# Designing an antibody Fv against a Bacteroidales Arm DNA-binding domain-containing protein

Target sequence: MRSTFKLLFYINRNKVKSDGTTAVLCRINIDGKKSAVTTGIYCKPGDWDSKKCEIKTARENNRLAAFRSRLEEAYGNLLRNQGVVTAELLKTTVSGANSVPEYLL

Starting Fv, numbered sequentially along each chain: VH: EVQLVQSGAEVKKPGESLKISCKGSGYTKKFYQDGWVRQMPGKGLEWMGFILTFDSKTNYAPSFQGQVTISADKSISTAYLQWSSLKASDTAMYYCARQDIRNIFNGQDSWGQGTLVTVSS VL: DIQMTQSPSSLSASVGDRVTITCRASQSIEKYLAWYQQKPGKAPKLLIYAASKLQSGVPSRFSGSGSGTDFTLTISSLQPEDFATYYCQQYYNGRRTFGQGTKVEIK

Predicted starting complex, target first:
């Protein structure tokens, strides 16, 4: 496979909720095309390590690692089963309301 | 609910060309795999190949590579199966089957009603 | 090319019987296995996807199990409308392959 696939986790420090937390986002870059998806994980900006692109607490990082594994598995399955993956397709696959991947059950 | 409607039955002679269609209805999304399945009289199901509607890439089963052409027009949600020169052995029922490829574990959850193709002298 | 072998090729059963159909892949397909039901003159209908997941609208008497190479479709209590031909299909590696089918007939 010659496709490039990169993930970057980040937060937007300007979009903090009233409870003091912000969403951890994931930028998906496939073959130079980008899309962003929320991880569904929230943290306080002070708990985010911008150098390591992770949450400072181990428990929350386990959830982030599970999300990364979910995306990597979805990418591999799409590439293997369909022969093509785009950032848009991967985003809709993991965020779709009617998608029920086995690893989410 | 997705409904797939196929073109009507065909009676042809060997050597003639044919293009049959499968049109989707009831959905607006563009991430589909449209596959074709042959069923010869009294026989089981045979996967022929598919087209991805997003980028028009095709994948053919080895025994059908070069024997048929699969294409799509995503502006009208329609897939096609085409022969340039029919043989009597092409006599079969042909089904289209669609998968929403955003669900990575789905099977083919939508099927057309079938198109009977009869090729005889 | 992944071959799918179904067993048995046909069976006779009575209403209320428990029916078991097996499917073997020539190599691991993980859980990328579907079961279809086909009645004469009709298009196939998806019953089970991902080896064990019941498709919406399919009665709970149908169940699927297995992973890797060995898979089973079970009908816990056969009903009159279940007399049909059943096919497994792998969809693991960018190709799809059907088993040869199992015809379930009235005893």
């Amino acid at each position: 496979m010659r496709s490039t696939f990169k993930l970057l986790f980040y937060i937007n420090r300007n979009k903090v909720k009233s409870d003091g937390t912000t969403a951890v986002l994931c930028r998906i870059n496939i073959d130079g095309k980008k899309s962003a998806v929320t991880t569904g994980i929230y943290c306080k900006p002070g708990d985010w390590d911008s150098k390591k692109c992770e949450i400072k607490t181990a428990r929350e990082n386990n959830r982030l690692a599970a999300f990364r594994s979910r995306l990597e598995e979805a990418y591999g399955n799409l590439l293997r089963n369909q022969g093509v993956v785009t950032a848009e397709l991967l985003k809709t696959t993991v965020s779709g309301a009617n998608s029920v991947p086995e690893y989410l059950l | 609910e997705v409904q797939l409607v196929q073109s009507g039955a065909e009676v042809k002679k060997p050597g003639e060309s044919l293009k049959i269609s499968c049109k989707g209805s009831g959905y607006t999304k563009k991430f589909y795999q449209d596959g074709w399945v042959r069923q010869m009289p009294g026989k089981g199901l045979e996967w022929m190949g598919f087209i991805l509607t997003f980028d028009s890439k095709t994948n053919y089963a080895p025994s059908f590579q070069g024997q048929v052409t699969i294409s799509a027009d995503k502006s009208i949600s329609t897939a096609y199966l085409q022969w340039s020169s029919l043989k009597a052995s092409d006599t079969a029922m042909y089904y289209c089957a669609r998968q929403d490829i955003r669900n990575i574990f789905n099977g083919q959850d939508s099927w057309g009603q079938g198109t009977l193709v009869t090729v005889s002298s | 090319d992944i071959q799918m072998t179904q067993s048995p090729s046909s069976l006779s059963a009575s209403v209320g019987d428990r029916v078991t159909i097996t499917c073997r892949a020539s190599q691991s397909i993980e859980k990328y296995l579907a079961w279809y039901q086909q009645k004469p003159g009709k298009a196939p209908k998806l019953l089970i996807y991902a080896a064990s997941k019941l498709q919406s609208g399919v009665p709970s008497r149908f169940s699927g199990s297995g992973s890797g190479t060995d898979f089973t479709l079970t009908i816990s209590s056969l009903q009159p409308e279940d007399f049909a031909t059943y096919y497994c299909q792998q969809y693991y590696n960018g190709r799809r392959t059907f088993g040869q089918g199992t015809k379930v007939e009235i005893k």

All structures and binding outcomes described here were predicted by computer rather than measured.

## Mutant 1

The first mutant had glutamate in place of H:Asp55 and isoleucine in place of L:Asn93 (H: marks the heavy chain, L: the light chain, and no prefix the target). The old residues only grazed Val84 and Arg80, respectively.

It was predicted to bind more tightly than the start and became the running best. H:Glu55 lay against Thr86, perhaps thanks to its longer reach, while L:Ile93 brushed Arg80 and Asn81. Nearby, L:Tyr91 and L:Tyr92 gained backbone hydrogen bonds to Asn81 and Arg80, although L:Glu30 lost its salt bridge to Arg80. Neither mutation could be credited alone.

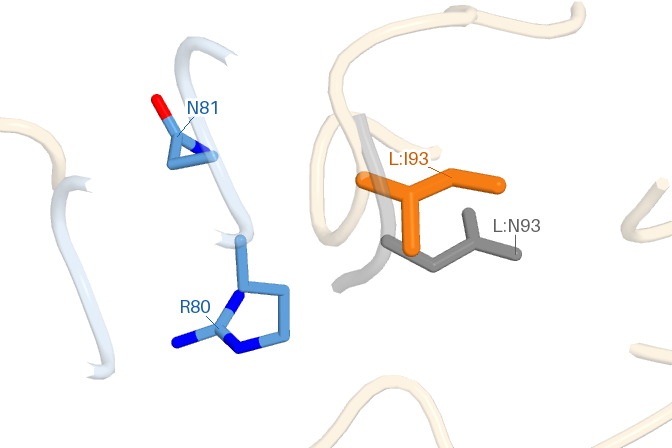
Isoleucine (orange) in place of L:Asn93 (gray), with the target's Arg80 and Asn81 in blue. Throughout, dashed lines are the polar contacts of just the one model drawn; some don't hold up in repeat predictions, and the text doesn't count them.

## Mutant 2

Histidine in place of H:Lys30 came with glycine in place of H:Ile104. The lysine had formed a salt bridge with Glu88, and the isoleucine had rested on Asn77 and Asn81.

Predicted binding was far weaker, with no reliable placement on the target. Losing a charge pair, stripping a side chain from CDR-H3, or both could have been responsible.

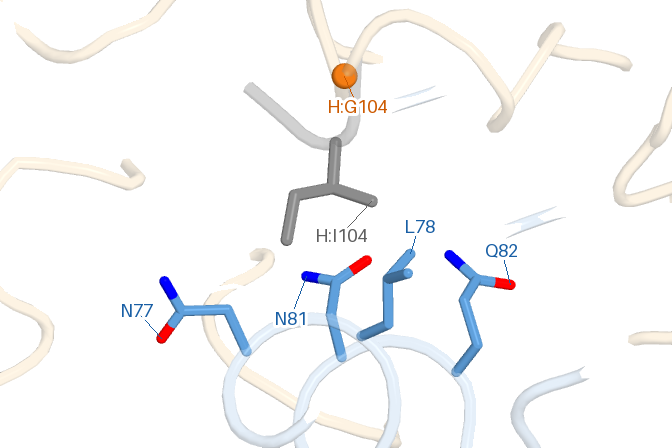
Glycine in place of H:Ile104, overlaid on the earlier pose beside Asn77, Leu78 and Asn81.

## Mutant 3

Phenylalanine in place of H:Ile104 changed only the residue lying against Asn77 and Asn81. This mutant was predicted to bind more weakly.

The ring kept the Asn77 contact alone, and hydrogen bonds from H:Gln99 to Gln82 and from L:Arg96 to the Asn81 side chain disappeared. Phenylalanine may have been too bulky for this spot on the target's helix.

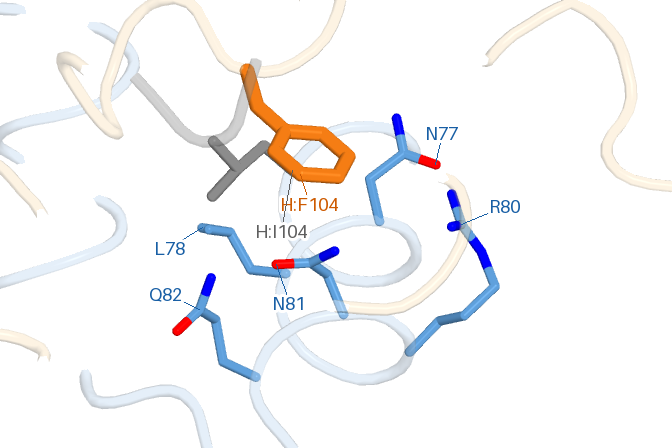
Phenylalanine in place of H:Ile104, near Asn77, Leu78 and Asn81.

## Mutant 4

Next came leucine in place of H:Arg102, a CDR-H3 residue that leaned on Thr92. Predicted binding hardly changed, so arginine stayed. Leucine also met Thr92, suggesting that this contact needed no positive charge.

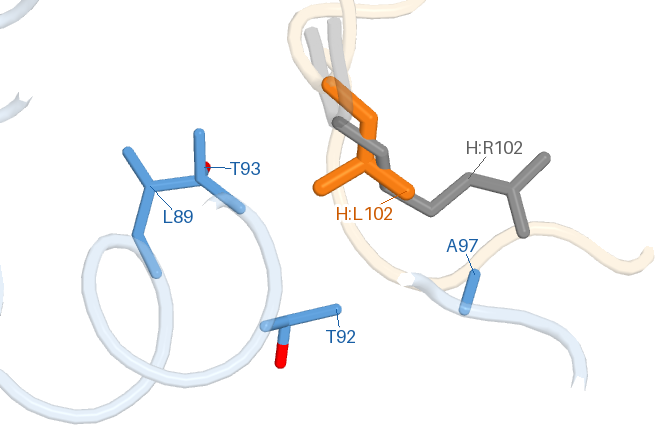
Leucine in place of H:Arg102, with Leu89, Thr92 and Thr93.

## Mutant 5

Phenylalanine in place of H:Leu52 enlarged a CDR-H2 side chain that touched Gln82 and Val84. The mutant was predicted to bind about as tightly as the running best and was not kept.

The Fv shifted, setting the ring against Val84 and Thr86. H:Glu55 gained a salt bridge to Lys33, while L:Arg96 lost its bond to the Asn81 side chain, so gains and losses may have balanced.

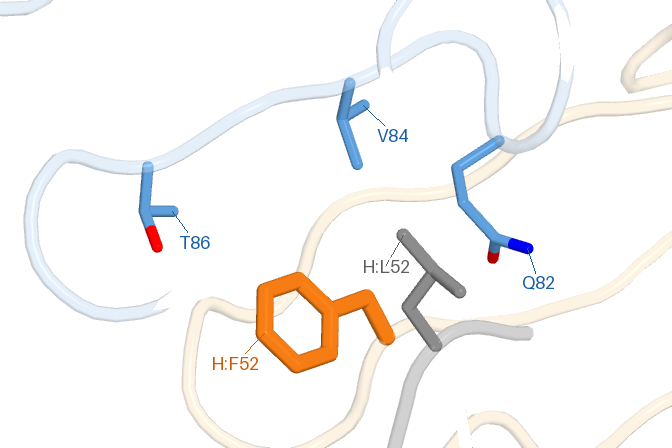
Phenylalanine in place of H:Leu52, beside Gln82, Val84 and Thr86.

## Mutant 6

Lysine in place of H:Arg102 preserved the charge next to Thr92. Modelled binding was much the same, and the running best stood.

Lysine maintained the Thr92 contact, as might be expected of another long, flexible side chain. Elsewhere, gains such as a salt bridge from H:Lys57 to Asp31 possibly offset lost contacts with Gln82.

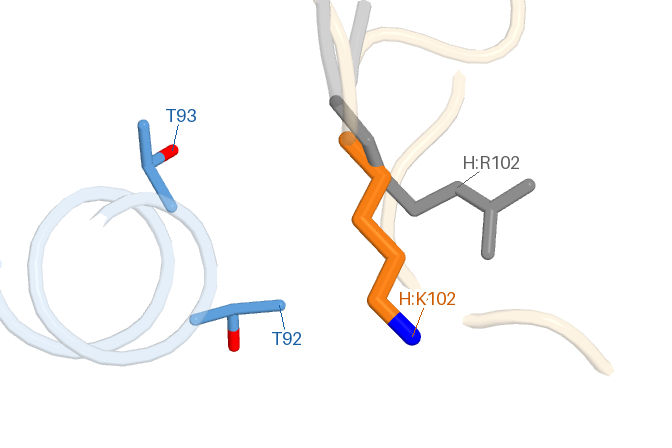
Lysine in place of H:Arg102, next to Thr92 and Thr93.

## Mutant 7

This mutant carried aspartate in place of L:Tyr92, which lay against Arg80 and made a backbone hydrogen bond to it. It was predicted to bind far more weakly, and no dependable complex emerged.

Although aspartate can pair with arginine, Arg80 probably benefited more from the broad aromatic surface of tyrosine.

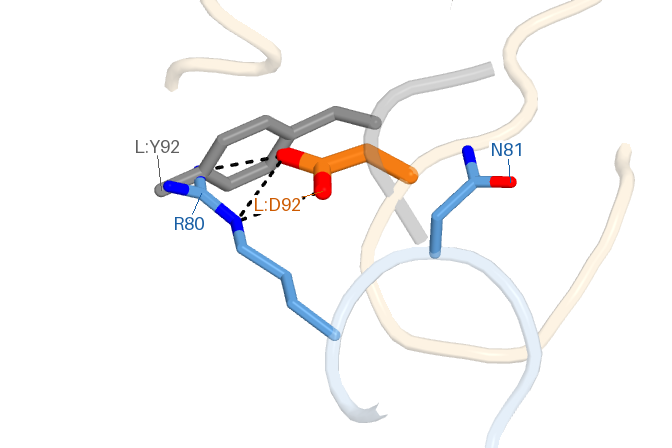
Aspartate in place of L:Tyr92, with Arg80 and Asn81.

## Mutant 8

Tryptophan in place of H:Glu55 was paired with asparagine in place of L:Arg96. The glutamate had touched Thr86, and the arginine had hydrogen-bonded to both the backbone and side chain of Asn81.

The pair gave much weaker predicted binding and an uncertain orientation. Asparagine may have been too short to reach Asn81, or tryptophan too large beside Thr86.

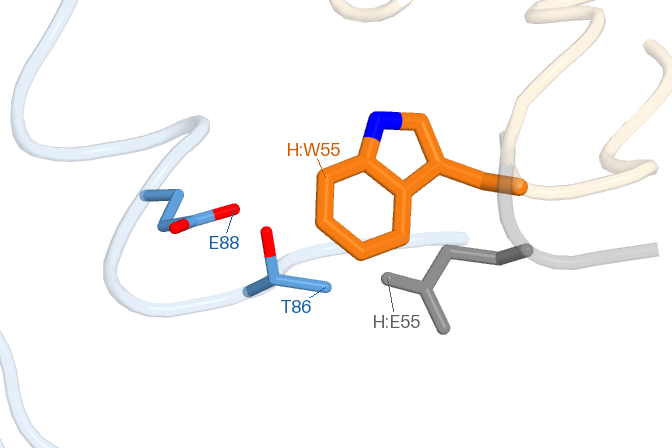
Tryptophan in place of H:Glu55, near Thr86 and Glu88.

## Mutant 9

The mutations were threonine in place of H:Phe31, which covered Glu88, Leu89 and Thr92, and proline in place of L:Ile93, which skimmed Arg80 and Asn81.

This Fv was predicted to bind far more weakly and could not be positioned with confidence. Threonine presumably covered less of the helix, and proline may have distorted the hydrogen-bonding backbone of CDR-L3. Their effects could not be separated.

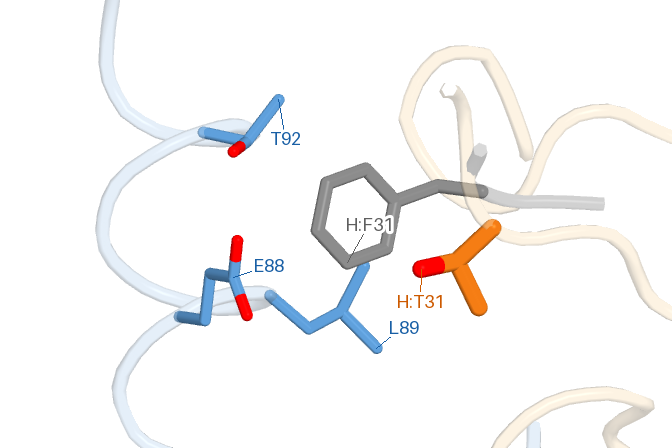
Threonine in place of H:Phe31, overlaid on the earlier pose with Glu88, Leu89 and Thr92.

## Mutant 10

Tyrosine in place of H:Phe50 accompanied valine in place of L:Ile93. The old ring rested on Gln82, while the isoleucine lightly touched Arg80 and Asn81. Predicted binding stayed level, and neither mutation was retained.

Tyrosine kept the ring contact and added a hydrogen bond to the Gln82 backbone, but H:Gln99 lost its bond to Gln82, perhaps an even trade. Valine behaved like isoleucine.

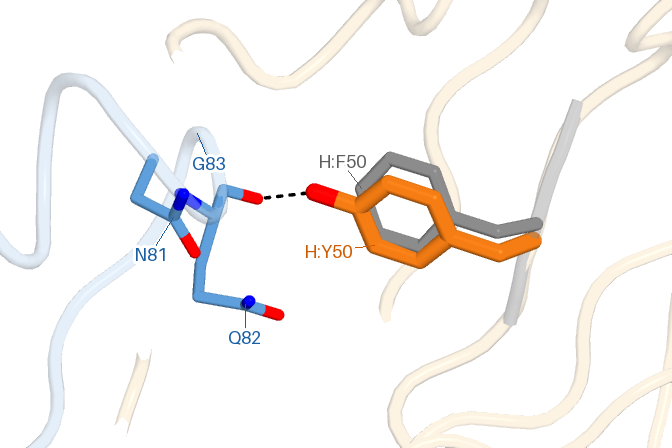
Tyrosine in place of H:Phe50, beside Asn81, Gln82 and Gly83.

## Mutant 11

Tryptophan stood in place of both H:Phe54, which grazed Thr86 and Leu89, and H:Arg102, which contacted Thr92. The prediction was for far weaker binding, without a trustworthy structure. Either large ring could have crowded the target, but there were no reliable contacts to show which.

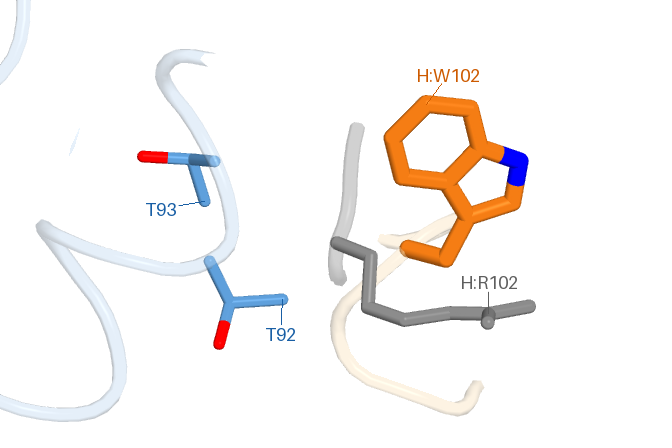
Tryptophan in place of H:Arg102, superimposed on the earlier pose with Thr92 and Thr93.

## Mutant 12

Lysine in place of L:Gly94 added a side chain where the CDR-L3 backbone hydrogen-bonded to the backbone of Arg80. Predicted to bind more tightly, this mutant became the running best.

The backbone bond survived, and lysine now lay against Gln82. No salt bridge appeared, so the benefit likely came from added contact surface.

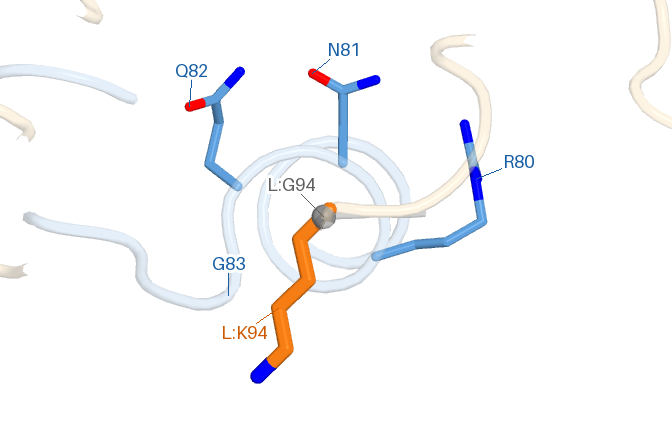
Lysine in place of L:Gly94, with Arg80, Asn81, Gln82 and Gly83.

## Mutant 13

Here proline went in place of L:Arg96, the hydrogen-bond partner of Asn81's backbone and side chain. The Fv was predicted to bind far more weakly, with no convincing bound arrangement.

Proline cannot donate hydrogen bonds and may also have reshaped the loop. Together with mutant 8, this suggested a need for a long donor here.

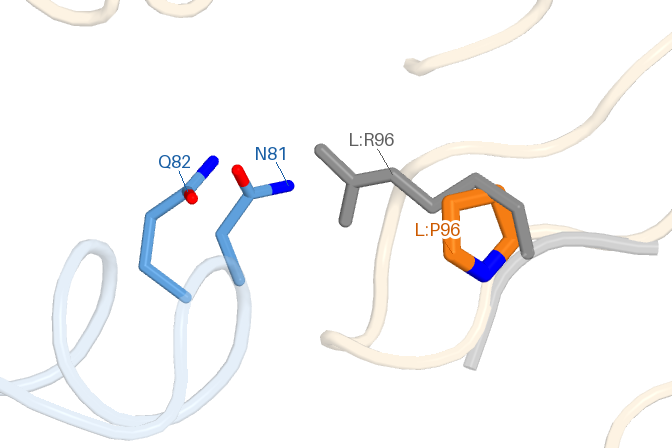
Proline in place of L:Arg96, overlaid on the earlier pose near Asn81 and Gln82.

## Mutant 14

Asparagine in place of H:Arg102 shortened the side chain facing Thr92. It made no appreciable difference to predicted binding and was not carried forward. Like leucine and lysine, asparagine still touched Thr92, implying that this contact tolerated varied chemistry.

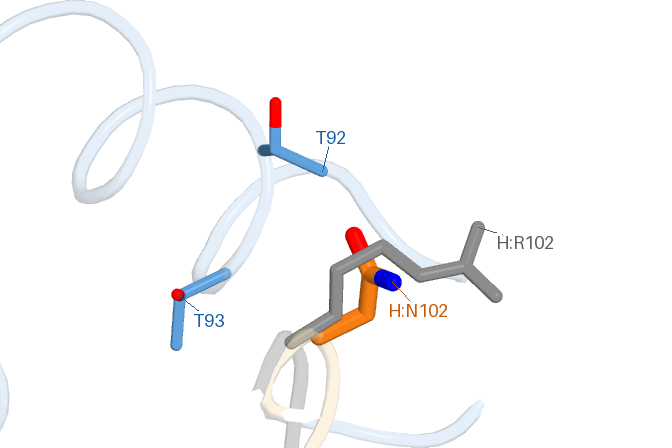
Asparagine in place of H:Arg102, beside Thr92 and Thr93.

## Mutant 15

Alanine in place of H:Arg102 came with phenylalanine in place of L:Tyr32. The arginine had touched Thr92, and the tyrosine had hydrogen-bonded to Arg80. The combination was predicted to bind more tightly and became the running best.

H:Ala102 met Thr92 and Asn98, and L:Phe32 settled against Asn77. H:Glu55 gained contact with Val84 and H:Ile104 with Ala74, while Asn81 lost contacts, including its side-chain bond to L:Arg96. The smaller residues may have let the surfaces fit more closely, though neither mutation was tested alone.

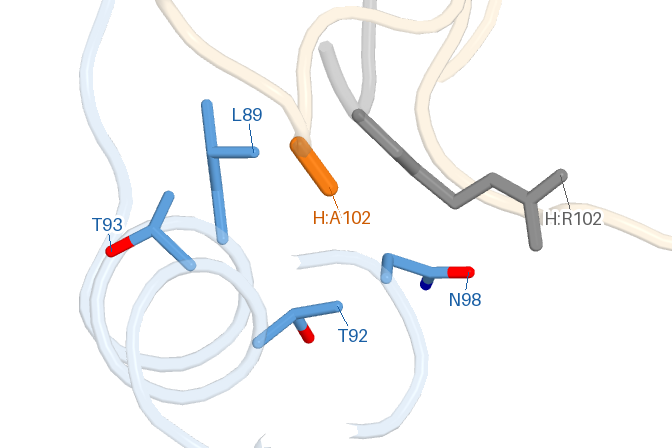
Alanine in place of H:Arg102, with Leu89, Thr92, Thr93 and Asn98.

## Mutant 16

Methionine in place of H:Ile101 was combined with arginine in place of L:Lys94. The isoleucine sat against Gln82 and Leu89. The lysine, still backbone-bonded to Arg80, by now ran along Asn81, Gln82 and Gly83.

This mutant was predicted to bind more weakly. Methionine kept the same partners, and arginine held on to Arg80 and Gln82 but lost Asn81 and Gly83. H:Ala102 also drew away from Thr92 and Asn98, and H:Glu55 from Val84. Either change in shape might have loosened the fit.

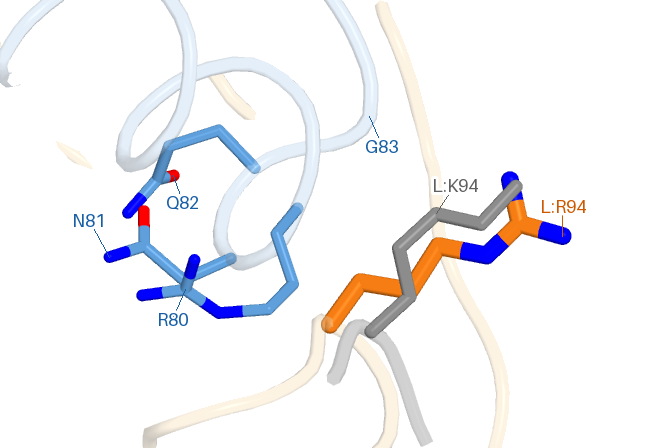
Arginine in place of L:Lys94, near Arg80, Asn81, Gln82 and Gly83.

## The resulting design

Mutant 15 was the best overall, predicted to bind far more tightly than the start. It had acquired H:Glu55, H:Ala102, L:Phe32, L:Ile93 and L:Lys94, and its interface was modelled with confidence.

Final sequence: VH: EVQLVQSGAEVKKPGESLKISCKGSGYTKKFYQDGWVRQMPGKGLEWMGFILTFESKTNYAPSFQGQVTISADKSISTAYLQWSSLKASDTAMYYCARQDIANIFNGQDSWGQGTLVTVSS VL: DIQMTQSPSSLSASVGDRVTITCRASQSIEKFLAWYQQKPGKAPKLLIYAASKLQSGVPSRFSGSGSGTDFTLTISSLQPEDFATYYCQQYYIKRRTFGQGTKVEIK

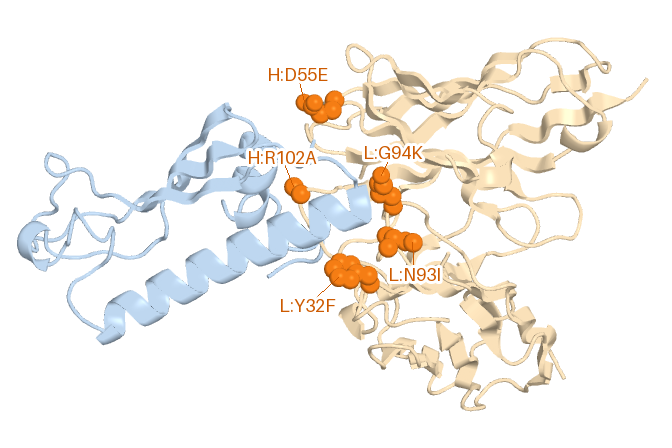
The whole final complex, with the target pale blue, the binder pale orange and side chains that differ from the start as orange spheres.

## What this target wants from a binder

The predictions favored a close, hydrogen-bonded fit around Arg80 to Gly83, where a target helix ended in a loop. The light chain supplied an aromatic ring at L:Tyr92, a backbone bond and a long side chain at L:Lys94, and a long donor at L:Arg96 reaching the Asn81 backbone. H:Gln33 and H:Gln99 hydrogen-bonded to Gln82, with the hydrophobic H:Phe50, H:Leu52 and H:Ile101 around it.

On the helical surfaces, the favored design set aromatic H:Phe31 over Glu88, Leu89 and Thr92, positive H:Lys30 beside Glu88, and branched aliphatic H:Ile104 against Ala74, Leu78 and Thr93. Evidence for the first two came only from contacts and paired mutations. Position H:102 accepted varied side chains and needed no charge.

Single mutations argued against aspartate at L:92, proline at L:96 and phenylalanine at H:104. Paired mutations argued, less certainly, against tryptophan at H:54, H:55 or H:102, proline at L:93, and shrinking H:Phe31 or H:Ile104.